Target, a DUF5626 domain-containing protein from Lactobacillus crispatus: MKRTLILLTSAIMSVSSITLINEKSYPTEVIATTTWKKGMPKRLIGNWRHRPDTLEIRKNSVYVMPDNGAAVSKTKRIISRRIKRNQYQYKVFWREGGSYTGKITIKHTKKGMYAVFEGTSYKKMRN

Starting binder, a 113-residue nanobody (VHH): DVQLQASGGGSVQAGGSLRLSCVASQNLSSFLYMGWYRQVPGSQRERVALISIDKTDYAGSVEGRFTISRDNAKNSIYLQMNNLKPEDSAVYYCRAYFARAYWGQGTQVTVSS

Predicted starting complex, target first:
């Protein structure tokens, strides 16, 4: 049985900015329990492979690319947070507008370290 | 969510030509890459061709025979396949890359000796 642990550690906060999507002004329950940080976490940075694709994670970009693909700068900014010991959520804001919210789960196996993203397991590449 | 619709497969004799099409549900300029993959039963999908805003790339086995192109007004990419050989017989899939990767439905290409 999955029970969402609801920690109602409430600090009273104003809700005066209802129409703005501002991660820093989000309602108290979200702000009080989780802090978003700029960029991708160091643990995730690197290249992760699931042939014929690479999940390329950098401080300020996350792309699924074909092998030997070159990164294209479409990212305005990224924020991320850890939501479980091995699970991260991130949000990419694009230069042309809009955003994408992703989740990455780290798995450790006998064959190596994997990043699970959108149902696919990408193996950490050396260097 | 992005949808990709591939078409244009069929049967031809060796030496013949086919043109595959893939229509995307959104503007092509929003993708980092688009491309074509193919799969023979019992094997993994293999990359055939890629296109980005400023370059193309081909598998060695099809270079010089296949040409990938795009038409932004029609939200489509194409694969022109010339001088087809029996070993080109496969299900062909289009793919798009952005924050994640997307697959289209396959289209069968059969090349007879």

The site lay on target strands carrying Asp53, Val62 to Pro66, Trp94, Tyr100 and Phe117, with nearby loops supplying Pro52, Gly69 to Val72, Lys74 and Glu118. The starting nanobody met it through CDR3, CDR1, Leu50 of CDR2 and a few framework residues. Nanobody numbering is sequential along the chain.

All structures and binding outcomes here were predicted by computer, and none was measured. Each mutant was built from and compared with the reference, meaning the best design up to that point, initially the starting nanobody.

Judged against the reference, S30I in CDR1 was predicted to diminish binding. Ser30 had only grazed target Lys74, and the mutant could not be placed on the target with confidence. So light a contact did not explain the loss, although a branched hydrophobic side chain may have disturbed the loop. Ser30 was kept.

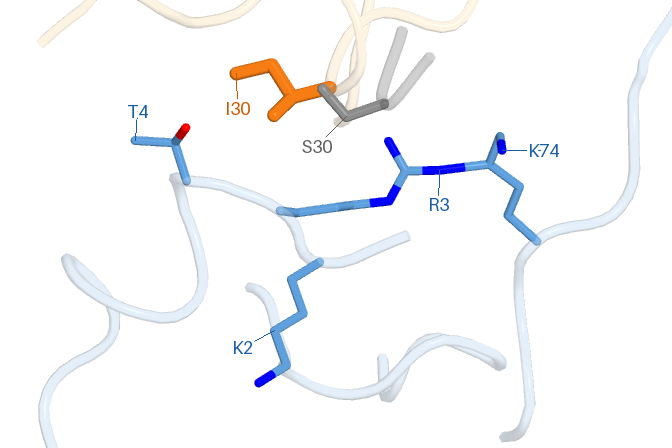
S30I near target Lys74, with the old side chain in gray, the new one in orange and target residues in blue. Throughout, dashed lines are the polar contacts of just the one model drawn; some don't hold up in repeat predictions, and the text doesn't count them.

F98G in CDR3 was expected to strengthen binding, and the mutant became the reference. Phe98 had rested against target Trp94, whereas Gly98 formed a backbone-to-backbone hydrogen bond with target Val64. Binder Ala101 also reached Val64, and binder Leu32 traded target Val72 for Ala71. Removing the ring probably let the loop settle against the edge of the strand, which seemed worth more than the aromatic contact.

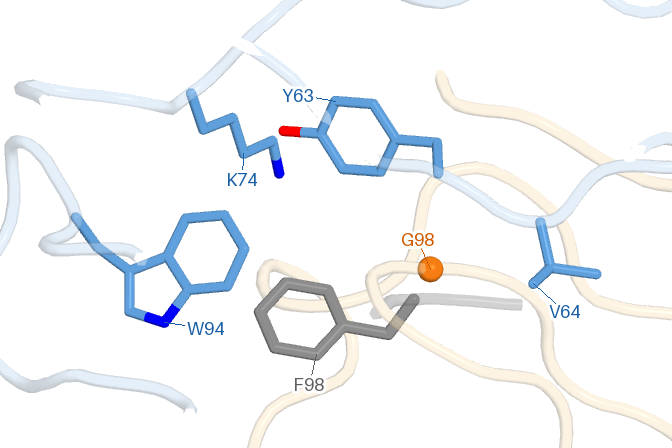
F98G with target Tyr63, Val64, Lys74 and Trp94.

Mutant R100P behaved in the prediction as a severely compromised binder and was dropped. Arg100 of CDR3 had lain against target Tyr100, Phe117 and Glu118, forming a salt bridge with the glutamate. With proline, no reliable pose emerged. Proline lacks both the reach and the charge for those contacts, and it may also have distorted the loop backbone.

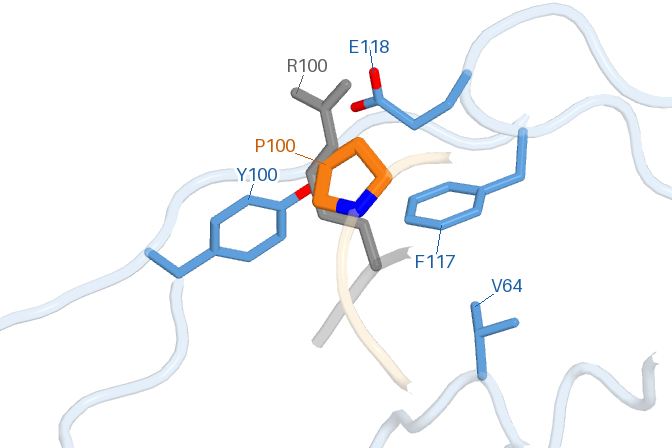
R100P laid onto the earlier design's pose, with target Val64, Tyr100, Phe117 and Glu118.

Relative to the reference, L32N in CDR1 conferred improved predicted binding. Leu32 had packed against target Tyr63 and Ala71, and Asn32 retained only the Ala71 contact. The gain therefore did not come from added packing; a compact polar side chain may simply have sat more easily beside this target loop. The reference now carried F98G+L32N.

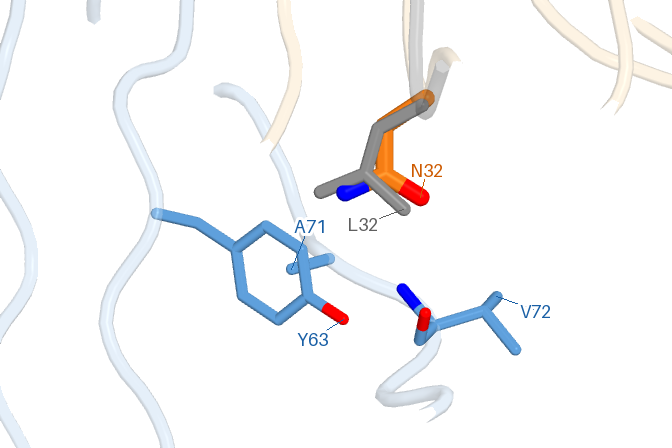
L32N with target Tyr63, Ala71 and Val72.

The prediction for A99V was much weaker binding, so Ala99 stayed. This CDR3 alanine had nestled against target Trp94 and Tyr100. Valine kept both contacts and added target Tyr63, so lost contacts were not the cause. Its side chain branches right next to the backbone, and may have crowded the aromatic rings or strained the loop.

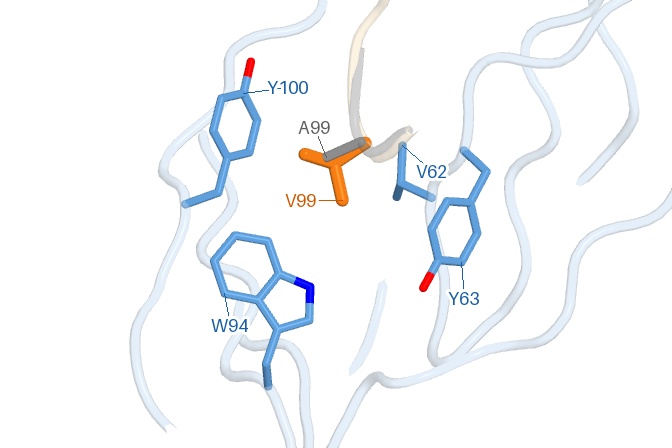
A99V with target Val62, Tyr63, Trp94 and Tyr100.

Mutant Y97W was modelled as a far poorer binder and was not kept. Tyr97 of CDR3 had hydrogen-bonded to target Asp53 while packing against it and against Val64, Met65 and Pro66. Tryptophan preserved the hydrogen bond and the other packing, but no longer lay against Asp53. That difference looked small for so large a loss; the wider indole may have fitted the space or the hydrogen-bond geometry less well.

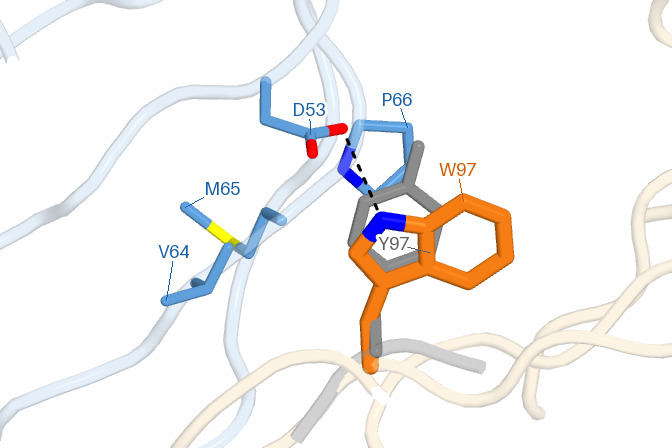
Y97W with target Asp53, Val64, Met65 and Pro66.

Judged against the reference, N32F sharply diminished predicted binding. Where Asn32 had touched target Ala71, the phenyl ring spread over Tyr63, Val72, Lys74 and Trp94. Framework residues Gln44 and Arg45 picked up target Arg51, and binder Arg47 bonded to the backbone of target Asp67, but the hydrogen bond from binder Gly98 to target Val64 disappeared. The ring probably wedged CDR3 away from the strand, a cost the new contacts did not repay. Asn32 was retained.

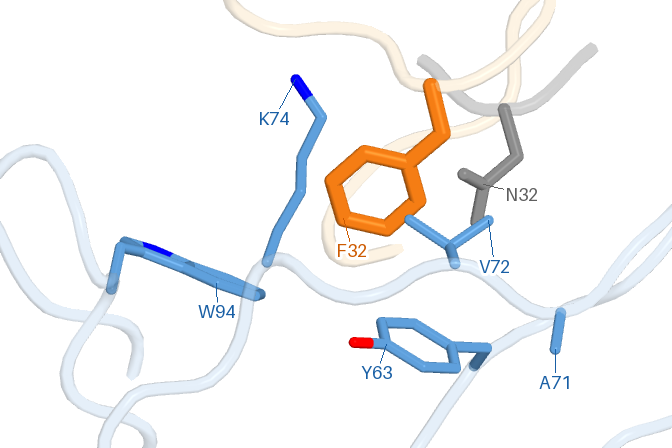
N32F with target Tyr63, Ala71, Val72, Lys74 and Trp94.

N27K was expected to leave binding about the same, and the reference stood. Neither asparagine nor lysine at this CDR1 position made a lasting contact with the target, so the added positive charge presumably had no partner to attract or repel.

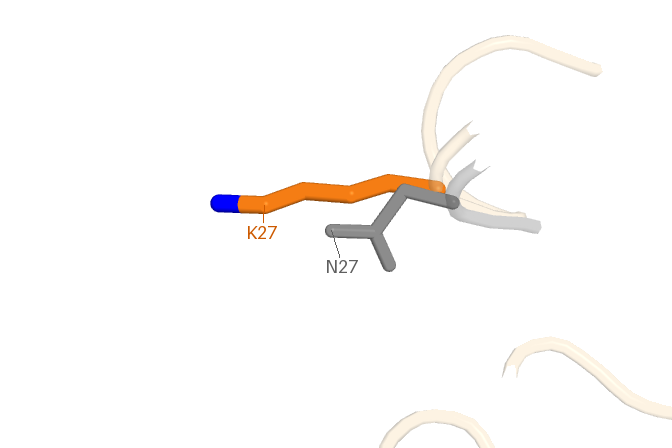
N27K, with no target residue close enough to be drawn.

Mutant G98L behaved computationally as a binder roughly equivalent to the reference. Leu98 kept the backbone hydrogen bond to target Val64 and added packing against target Lys74 and Trp94, with no net benefit. Glycine was thus not essential. What it shared with leucine, and what the original phenylalanine had lacked, was the backbone bond, which suggested that this mattered more than side-chain packing. Gly98 remained.

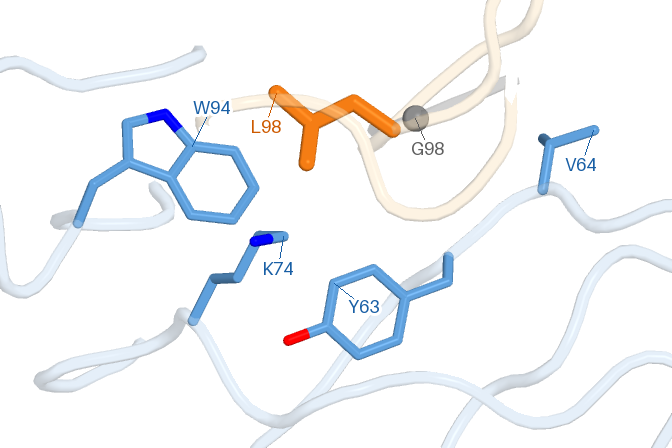
G98L with target Tyr63, Val64, Lys74 and Trp94.

R100P, this time on the F98G+L32N reference, conferred greatly diminished predicted binding and was discarded. Again no dependable pose replaced the one in which binder Arg100 lay on target Tyr100 and Phe117 and paired with Glu118. Having asparagine at binder position 32 did not make the proline tolerable.

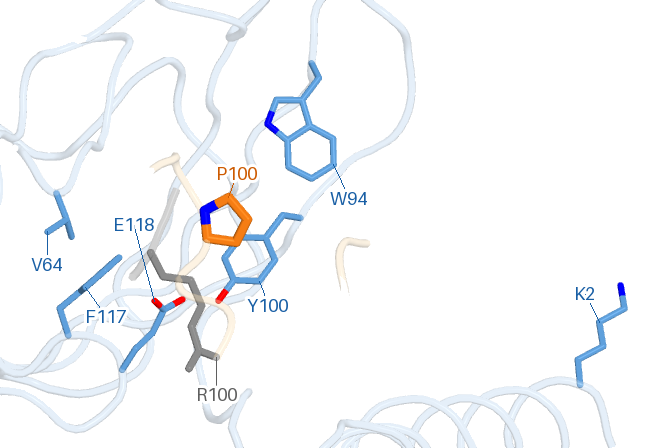
R100P with target Val64, Trp94, Tyr100, Phe117 and Glu118.

The calculation indicated that R95K in CDR3 strengthened binding. Arginine and lysine both formed a salt bridge with target Asp53, and the only other difference was that binder Ala101 left target Val64. These contacts did not account for the gain, though the slimmer lysine may have fitted better near binder Tyr97, which engaged the same aspartate. The reference became F98G+L32N+R95K.

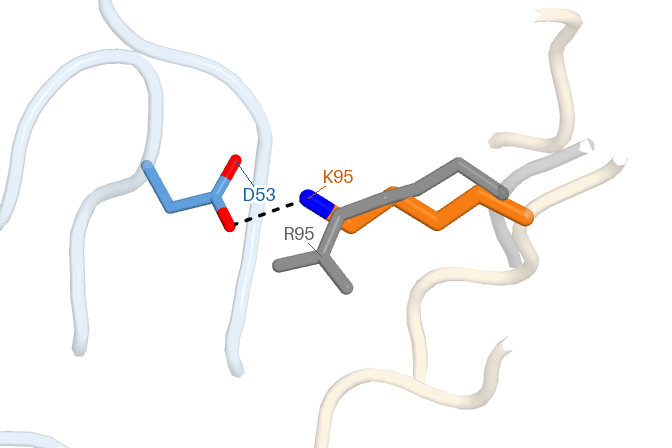
R95K with target Asp53.

Mutant N27K, rebuilt on the new reference, was predicted to bind about as well as its parent. As before, neither side chain at binder position 27 engaged the target steadily, and the substitution was not carried forward.

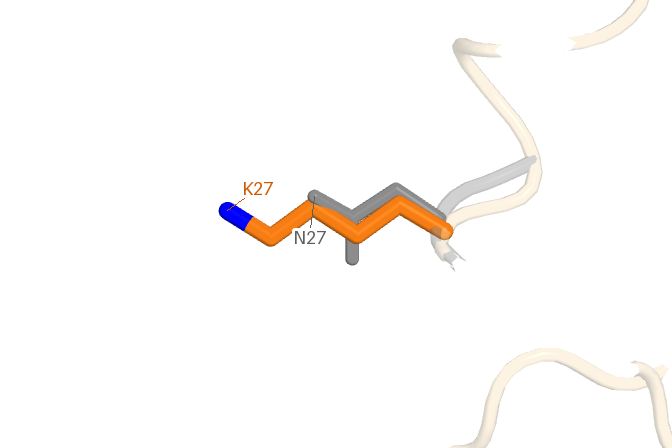
N27K, with no target residue within drawing distance.

Compared with the reference, R100F was computed to bind far more weakly. Phenylalanine still packed against target Tyr100, Phe117 and Glu118, but could not form the salt bridge, and the pose shifted. Binder Asn32 lost target Ala71 and a hydrogen bond it had been making to the Val72 backbone, while binder Gly98 lost its bond to Val64. New framework contacts, from Tyr37 to target Pro52 and from Gln44 to target Arg51, did not compensate. Together with the proline results, this suggested that the charge pair helped hold the whole pose. Arg100 was kept.

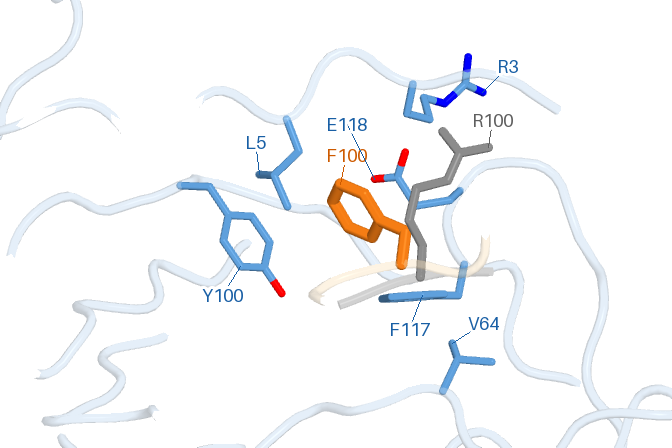
R100F with target Val64, Tyr100, Phe117 and Glu118.

Y102G in CDR3 was expected to weaken binding greatly and was set aside. Tyr102 had only brushed target Tyr100, and glycine made no stable contact, but the effects spread. Binder Ala99 exchanged target Tyr100 for Tyr63, binder Arg100 lost Phe117, binder Asn32 moved from Ala71 to Val72, and binder Arg47 bonded to the Asp67 backbone. The tyrosine had probably braced CDR3, which a flexible glycine could not do.

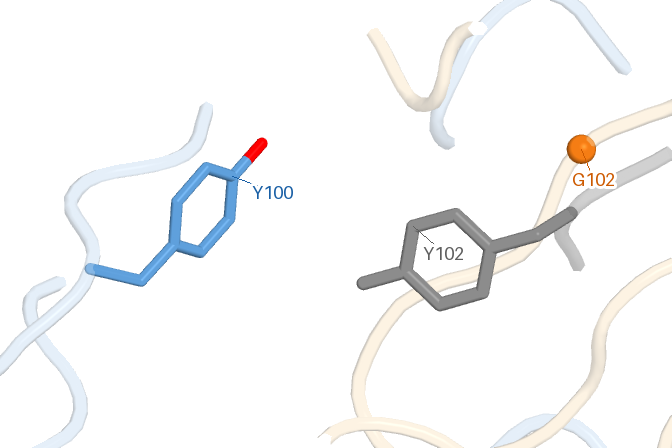
Y102G with target Tyr100.

Mutant I53E was modelled as a binder on a par with the reference. Ile53 of CDR2 had made no persistent target contact, and glutamate came only just within reach of target Lys74. The opposite charges formed no salt bridge, which probably explained the lack of benefit. The isoleucine stayed.

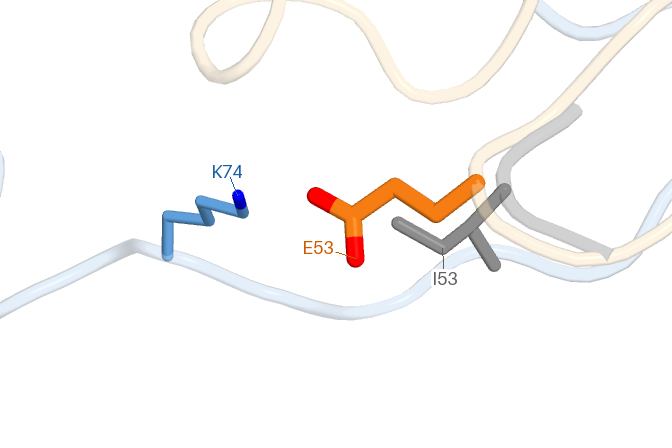
I53E with target Lys74.

Judged against the reference, A99T conferred much poorer predicted binding and was dropped. Threonine kept alanine's packing on target Trp94 and Tyr100 and even added a hydrogen bond to the backbone of target Val62. It is close to valine in shape, so the two results pointed to branching at the beta carbon, rather than polarity, as the likely problem.

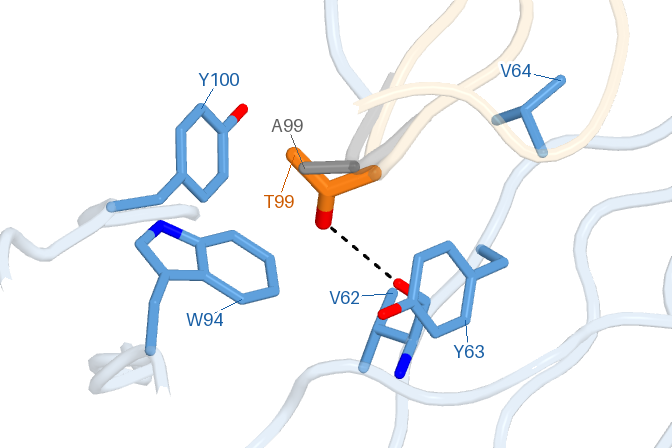
A99T with target Val62, Tyr63, Val64, Trp94 and Tyr100.

A99P was predicted to leave binding essentially unchanged, and Ala99 was retained. Proline rested on target Trp94 and Tyr100 just as alanine had. It has as many side-chain carbons as valine, but they curl back onto the backbone, which supported the inference that shape mattered more than size here.

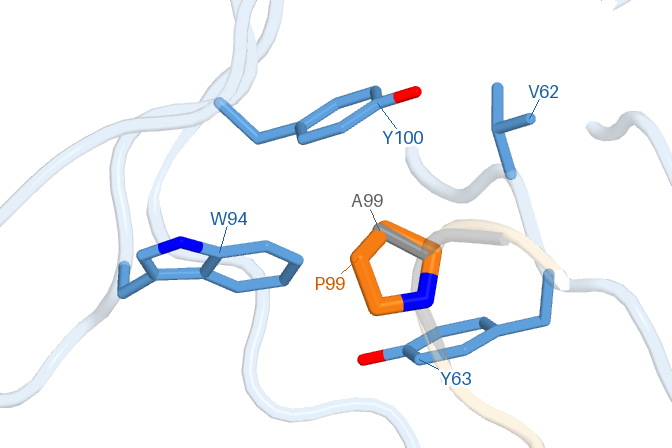
A99P with target Val62, Tyr63, Trp94 and Tyr100.

Mutant L50Y behaved in the model as a badly compromised binder and was not adopted. Leucine and tyrosine at this CDR2 position both packed on target Pro66, and framework Tyr37 gained a contact with target Pro52. The contacts left the loss unexplained, although the longer, rigid ring may have crowded its neighbors.

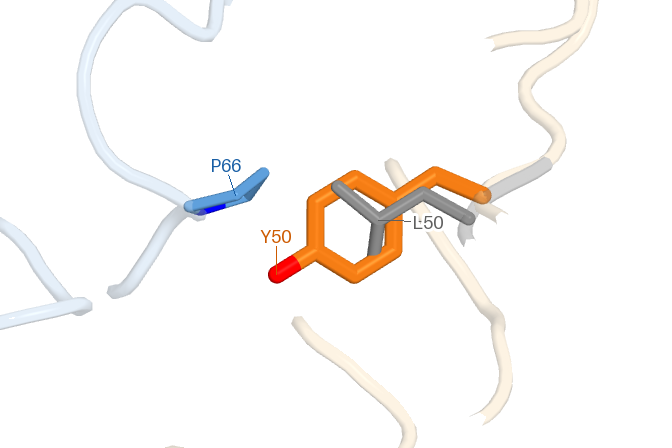
L50Y with target Pro66.

The best design overall was F98G+L32N+R95K, with a confidently modelled interface and far better predicted binding than the starting nanobody.

Final sequence: DVQLQASGGGSVQAGGSLRLSCVASQNLSSFNYMGWYRQVPGSQRERVALISIDKTDYAGSVEGRFTISRDNAKNSIYLQMNNLKPEDSAVYYCKAYGARAYWGQGTQVTVSS

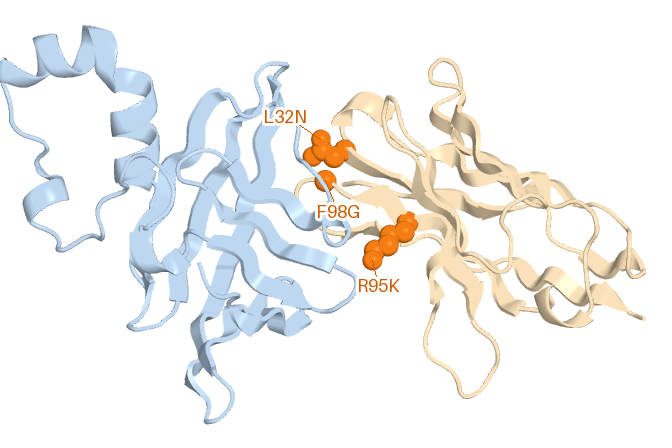
The final complex, with the target in pale blue, the binder in pale orange and the side chains changed by F98G+L32N+R95K as orange spheres.

Overall, the predictions favored a CDR3 lying close along the target strand at Val64, with a salt bridge on either side. Binder position 95 paired with target Asp53, and lysine did better than arginine. Binder Arg100 paired with target Glu118 while covering Tyr100 and Phe117. Between them, position 97 preferred tyrosine against target Asp53 and Val64 to Pro66, position 98 worked with glycine or leucine, both of which allowed the backbone bond to Val64, and position 99 took alanine or proline against target Trp94 and Tyr100.

Outside CDR3, the predictions favored a compact, polar asparagine at binder position 32, beside target Ala71 and the Val72 backbone, and leucine at position 50 on target Pro66. Binder Ser29, bonded through its backbone to target Lys74, and binder Tyr33, packed on target Pro66 and Gly69 and bonded to the Ala70 backbone, completed the interface but were never varied. Binder positions 27 and 53 tolerated the charged residues tried.

The predictions argued against larger aromatic rings at binder positions 32, 50 and 97, phenylalanine at 98, beta-branched residues at 99, and giving up Arg100. They also disfavored isoleucine in place of Ser30 and glycine in place of Tyr102, although both original residues hardly touched the target. Extra contacts alone were a poor guide: the favored designs kept both salt bridges and the backbone pairing without crowding the site.